# Substitutions in a minibinder against a HigA2-like domain

The target was a HigA2-like helix-turn-helix domain-containing protein from *Azospirillum*.

Target sequence: METFEAVGDPGLLHQKNALAGWIALIAEDRGLGAEEIAPIAEIDRELAAAILGGTVMGVPLSVLDRTLRTLENRPH

Starting binder: MRRYLEAFRLLARSVLAAVRAMPDVPELREKARRLERVIAEIERILREQDGMPPGELRRAVREKAREVISLARASFAEIEAVRAQ

Predicted starting complex, target first:
Amino acid sequence: METFEAVGDPGLLHQKNALAGWIALIAEDRGLGAEEIAPIAEIDRELAAAILGGTVMGVPLSVLDRTLRTLENRPH
Amino acid sequence: MRRYLEAFRLLARSVLAAVRAMPDVPELREKARRLERVIAEIERILREQDGMPPGELRRAVREKAREVISLARASFAEIEAVRAQ
Repeated sequence: METFEAVGDPGLLHQKNALAGWIALIAEDRGLGAEEIAPIAEIDRELAAAILGGTVMGVPLSVLDRTLRTLENRPH
Repeated sequence: MRRYLEAFRLLARSVLAAVRAMPDVPELREKARRLERVIAEIERILREQDGMPPGELRRAVREKAREVISLARASFAEIEAVRAQ
């Protein structure tokens, strides 16, 4: 587990779901699907699709946090 | 939109519980108050969303998402700082 979880472990799935939700909201605002997210965040298309669909229990928290930060820093 | 708001509410509640488990110091008390406010606002949106124009709902949900994530990050950072003392 990565930095975000080091302080508080309760609700790991809640953290993942919230990060995925925020990623999906940003993607929807910008018209980005999995095909566009994958190269931006340097992840597989299938992983991007899982994040956008909310199936993130098996996704490392660090991947979700990095994906979100990459999108937050990208000009629209 | 409901599922996103529910996820943000659950994260905020989880972070609030972690903050409340710490010693009662001013910085963490401030975080707890802000978390309580954000949770109440999310719950209001969940109750009122059917009467909101879609664009207004989307902007409100986005605003709460940003607030919750930012507040979660700040709260965890403060917990770390208190533990280091």

All structures and binding effects here are model predictions, and experiments might show otherwise.

## The binder's third helix

The first design, Arg58→Ile/Phe76→Trp/Glu80→Asp, was computed to bind far less favorably than its parent, the starting binder. In the parent, Arg58 formed a salt bridge with target Glu28, Phe76 lay against target Phe4, Val7 and Gln15, and Glu80 had no steady partner. The variant could not be placed reliably on the target. Isoleucine cannot form a salt bridge and tryptophan needs more room, but the effects could not be separated.

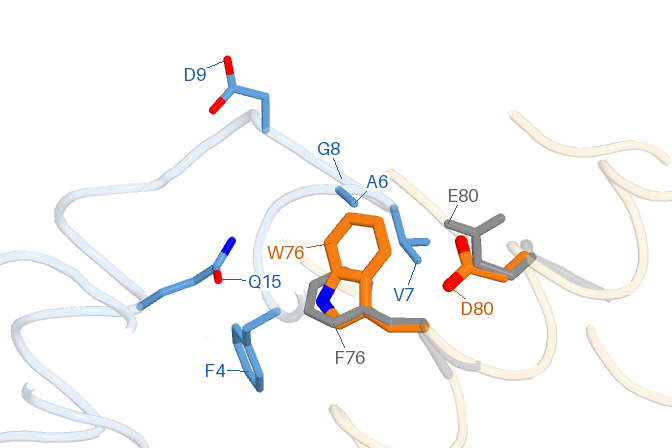
Phe76→Trp and Glu80→Asp, laid onto the parent's pose near target Phe4, Val7, Asp9 and Gln15, with old side chains gray, new ones orange and target residues blue. Only one of the repeated predictions is pictured each time, with dashes for its possible hydrogen bonds; some don't hold up in repeat predictions, and the text doesn't count them.

Carrying Phe76→Tyr alone, the binder was predicted to be weaker than the parent. The ring gave up its packing against target Phe4, Val7 and Gln15 for a hydrogen bond to Gln15. The added hydroxyl may have fitted poorly beside this largely nonpolar patch.

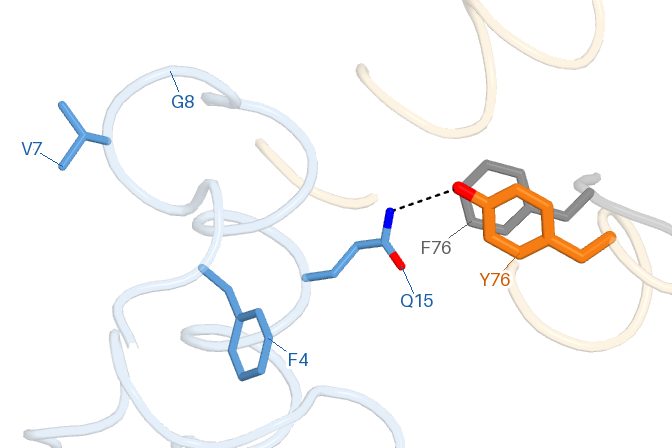
Phe76→Tyr beside target Phe4, Val7 and Gln15.

Arg73→Leu yielded a binder expected to grip the target much less firmly. Arg73 had rested on target Phe4 and formed salt bridges with Asp65 and Glu72, despite the like charge of nearby target Arg69. With leucine, no dependable binding mode emerged, suggesting that these acidic residues called for a long, positively charged partner.

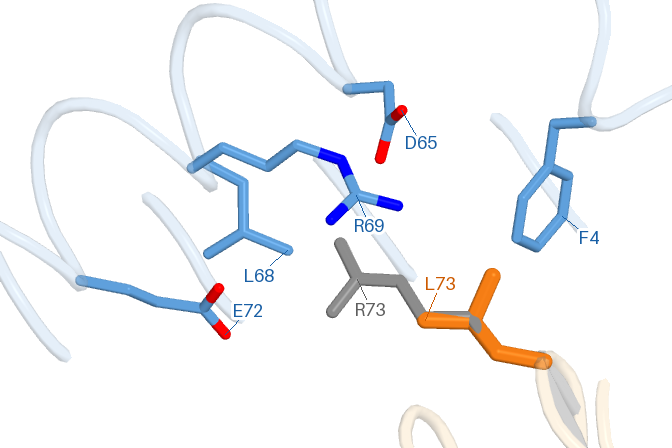
Arg73→Leu, laid onto the parent's pose near target Phe4, Asp65, Arg69 and Glu72.

## Both helices, along the target's Ala18–Glu28 stretch

Computationally, the binder carrying Tyr4→Phe bound much less favorably than the parent. Tyr4, in the first helix, had packed against target Gly21, Ala24 and Leu25, and phenylalanine kept all but Ala24. So small a change in contacts did not explain so large an effect.

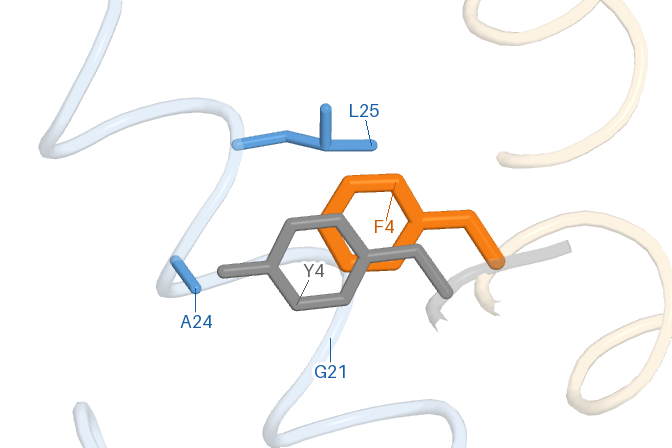
Tyr4→Phe beside target Gly21, Ala24 and Leu25.

With Arg58→Phe/Arg73→Lys/Glu80→Asp, the predicted binder was far weaker, and its position on the target was uncertain. Phenylalanine could not replace the salt bridge from Arg58 to target Glu28. Lysine kept the charge at position 73 but lacked arginine's reach and broad hydrogen-bonding group. Either might have mattered, and Asp80 was not tested separately.

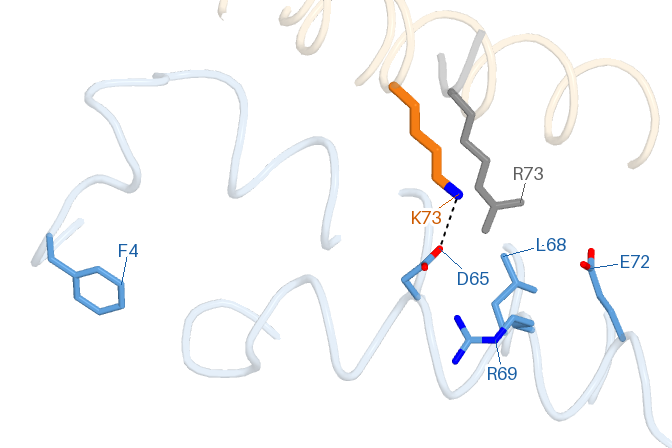
Arg73→Lys near target Phe4, Asp65, Arg69 and Glu72.

Ala65→Gly gave a binder modelled to hold the target more firmly. Ala65, in the third helix, had packed against target Trp22, which glycine only grazed. Meanwhile binder Tyr4 gained a hydrogen bond to target Glu28, and binder Phe76 lost contact with target Phe4. Glycine usually destabilizes a helix, but removing the methyl group may have let the binder settle better around the bulky indole. This design became the parent.

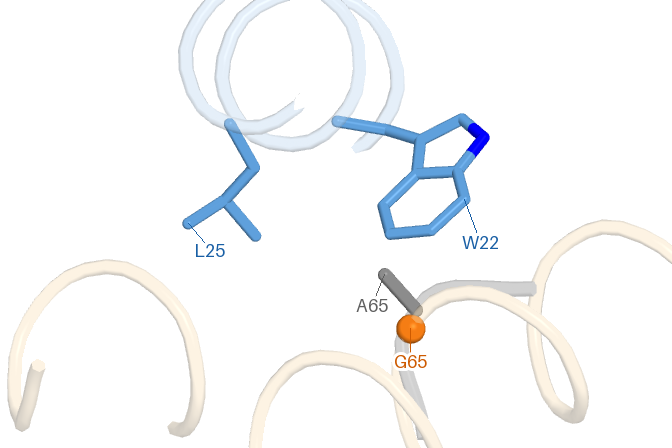
Ala65→Gly beside target Trp22 and Leu25.

The design carrying Phe8→Pro was computed to bind far less favorably. Phe8 had covered target Ala18, Trp22 and Leu25, and the variant had no reliable placement. Proline removed a large hydrophobic surface and, lacking a backbone NH, probably also distorted the first helix.

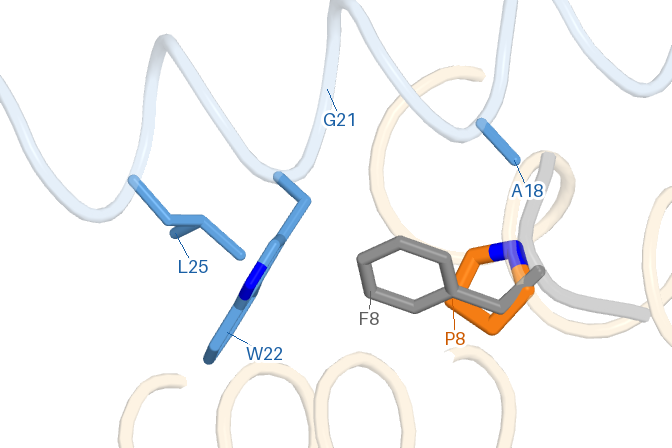
Phe8→Pro, laid onto the parent's pose near target Ala18, Gly21, Trp22 and Leu25.

## The first helix at target His14 and Gln15

Carrying Leu11→Tyr, the binder was predicted to be stronger than the parent. Tyrosine kept leucine's contacts with target His14, Gln15 and Ala18, reached Phe4, and hydrogen-bonded to Gln15. Binder Ser14 and Phe76 also gained contact with target Phe4, although Phe76 left Gln15 and binder Arg73 lost its bridge to target Asp65. A large ring with a polar tip appeared to suit this mixed surface, and the design became the new parent.

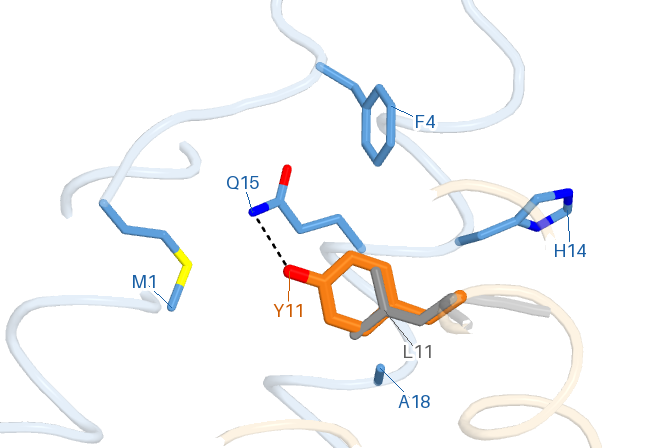
Leu11→Tyr among target Phe4, His14, Gln15 and Ala18.

Tyr11→Ser produced a much looser predicted grip. Serine still hydrogen-bonded to target Gln15, including through the backbone, but the ring's packing vanished, as did the contact between binder Ser14 and target Phe4. Gains elsewhere, including binder Ile69 against target Leu19 and the restored bridge from Arg73 to target Asp65, did not compensate. Hydrogen bonding alone seemed insufficient at position 11.

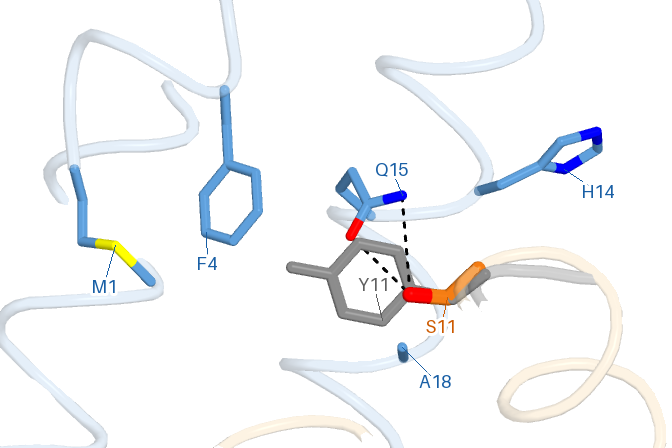
Tyr11→Ser among target Phe4, His14, Gln15 and Ala18.

In the calculations, Tyr4→Leu/Tyr11→Leu/Phe76→Leu bound far less favorably than the parent. Leu4 missed target Ala24, and Leu11 retained only packing against Gln15 and Ala18. Leu76 merely brushed Gln15, whereas phenylalanine had contacted target Glu2 and Phe4. Binder Phe8 also slipped off target Leu25. Reversing the favorable substitution at position 11 plausibly contributed, but its share was not isolated.

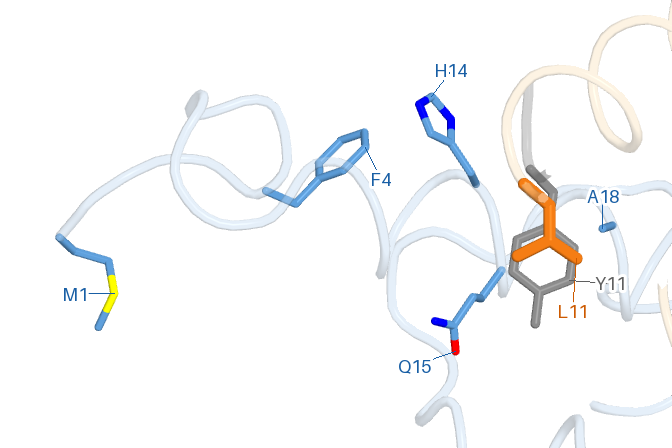
Tyr11→Leu among target Phe4, His14, Gln15 and Ala18.

With Leu10→Ile, the binder was probably weaker, according to the model. Both isomers packed against target His14, so the contacts offered no explanation. Isoleucine's β-branch, which is less favorable in a helix, was one possible cause.

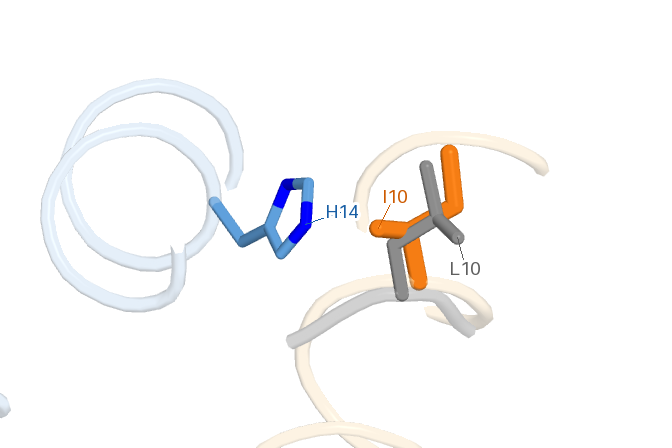
Leu10→Ile beside target His14.

Tyr11→Met yielded a binder expected to grip much less firmly. Methionine packed against target Gln15 and Ala18 but lost Phe4, His14 and the hydrogen bond. As with serine, binder Ser14 left target Phe4 and the Arg73 bridge to target Asp65 returned. Together, these designs suggested that position 11 benefited from tyrosine's combination of bulk and polarity.

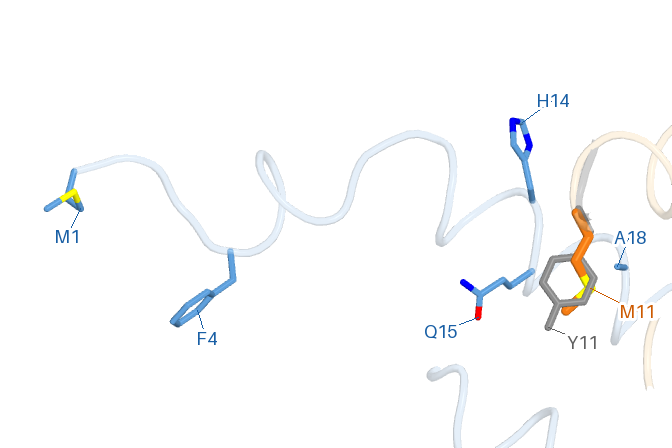
Tyr11→Met among target Phe4, His14, Gln15 and Ala18.

## The first helix and the flanks of the interface

Computationally, the binder carrying Tyr4→Glu bound comparably to the parent. Glutamate still lay against target Gly21 and Leu25, though not Ala24, and binder Arg62 lost its packing on target Trp22. Position 4 apparently needed no ring in this parent, and losing Ala24 was not necessarily costly.

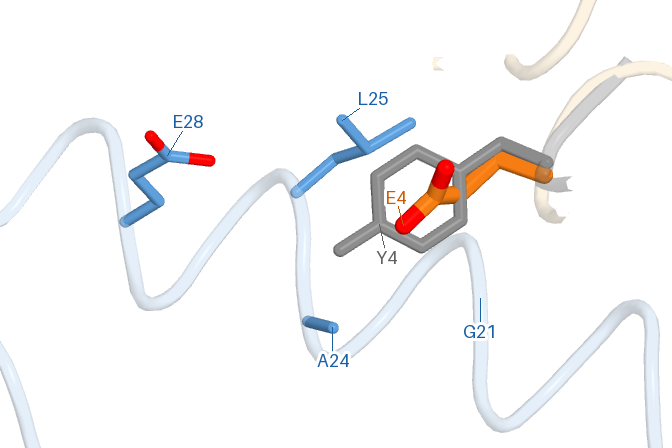
Tyr4→Glu near target Gly21, Ala24, Leu25 and Glu28.

Carrying Tyr4→Val, the binder was predicted to be about as strong as the parent. The short side chain touched only target Gly21, again suggesting that tyrosine's wider packing was dispensable. Why phenylalanine had fared so poorly in the starting binder remained unclear.

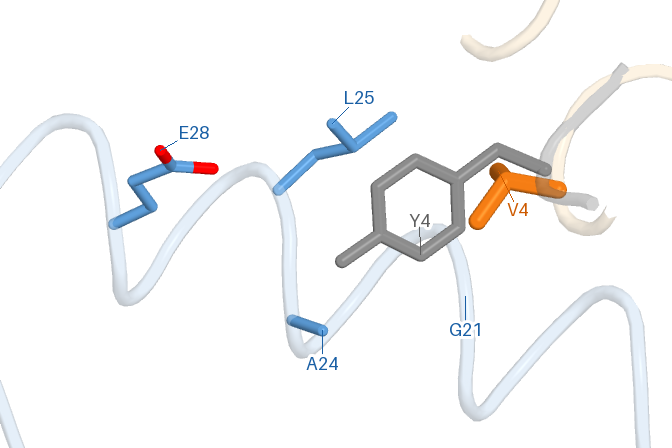
Tyr4→Val near target Gly21, Ala24, Leu25 and Glu28.

Ala7→Leu left the modelled grip about as firm as before. Leucine, like alanine, rested on target Asn17, so its extra bulk found no new partner. Binder Arg73 regained target Asp65, while binder Tyr11 lost target Phe4. The parent was retained.

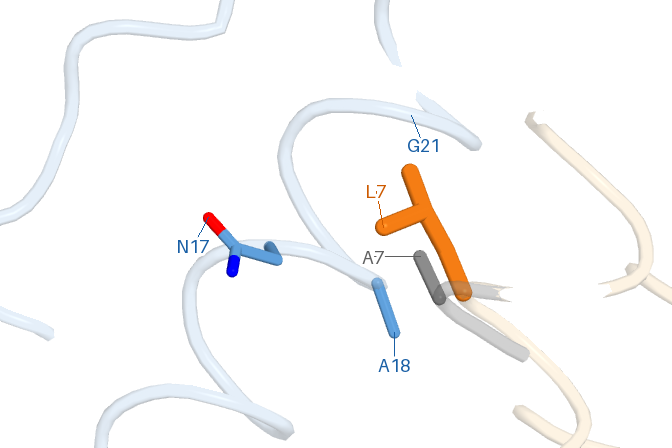
Ala7→Leu near target Asn17, Ala18 and Gly21.

The design carrying Tyr4→Val/Ser14→Asp/Phe76→Leu was computed to bind more favorably than the parent. Val4 packed against target Gly21 and Leu25. Binder Ser14 had touched target Phe4, whereas Asp14 packed against target His14 and hydrogen-bonded to it. Leu76 had no steady partner, and binder Tyr11 lost Phe4 and His14 while keeping Gln15 and Ala18. A carboxylate is a good acceptor for histidine, and Val4 alone had been neutral, so Asp14 was a plausible contributor. Neither it nor Leu76 was tested alone, however, and the gain belonged to the combination.

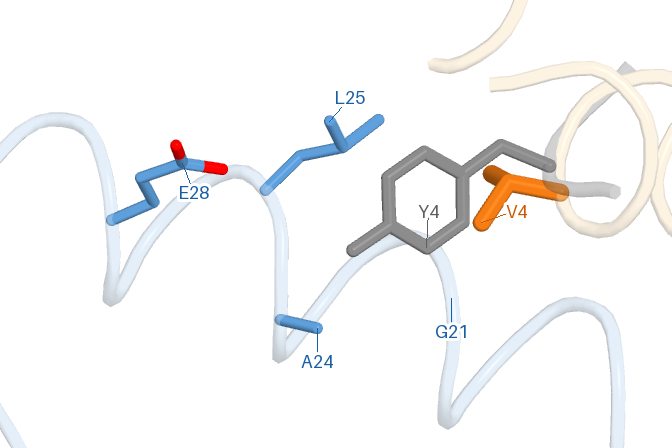
Tyr4→Val, from the combined design, near target Gly21, Ala24, Leu25 and Glu28.

## The whole interface

This last design was the best overall, with a confidently modelled interface and far stronger predicted binding than the starting binder. It carried Tyr4→Val/Leu11→Tyr/Ser14→Asp/Ala65→Gly/Phe76→Leu.

Final binder: MRRVLEAFRLYARDVLAAVRAMPDVPELREKARRLERVIAEIERILREQDGMPPGELRRAVREKGREVISLARASLAEIEAVRAQ

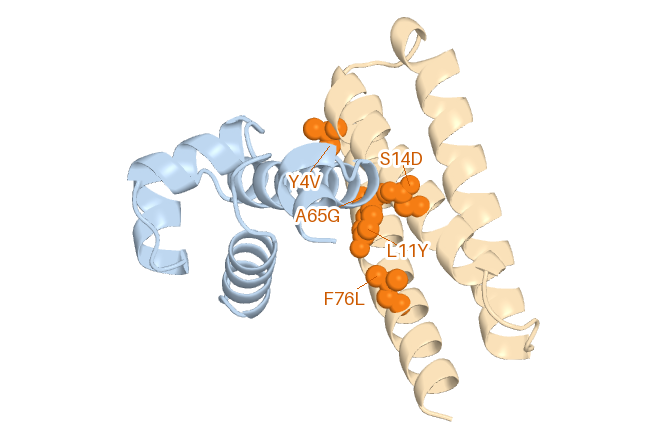
The final complex, with the target pale blue, the binder pale orange and the side chains that differ from the start as orange spheres.

The predictions favored a hydrophobic center over target Ala18, Gly21, Trp22 and Leu25, supplied by binder Phe8 with Val61 and Ile69, and glycine rather than alanine at position 65. Beside target His14 and Gln15, they favored Leu10 and the packing and hydrogen bonding of Tyr11, with Asp14 supported only in combination. They also favored keeping Arg73 opposite target Glu72. Binder Arg58 and Arg62 paired with the acidic Glu28–Asp29 patch, although neither was tested alone.

Binder position 4 tolerated valine or glutamate, position 7 tolerated leucine, and the final design needed no steady contact from position 76. In the parents tested, the predictions argued against proline at 8, isoleucine at 10, serine, methionine or leucine in place of Tyr11, and leucine at 73, as well as the seemingly conservative phenylalanine at 4 and tyrosine at 76.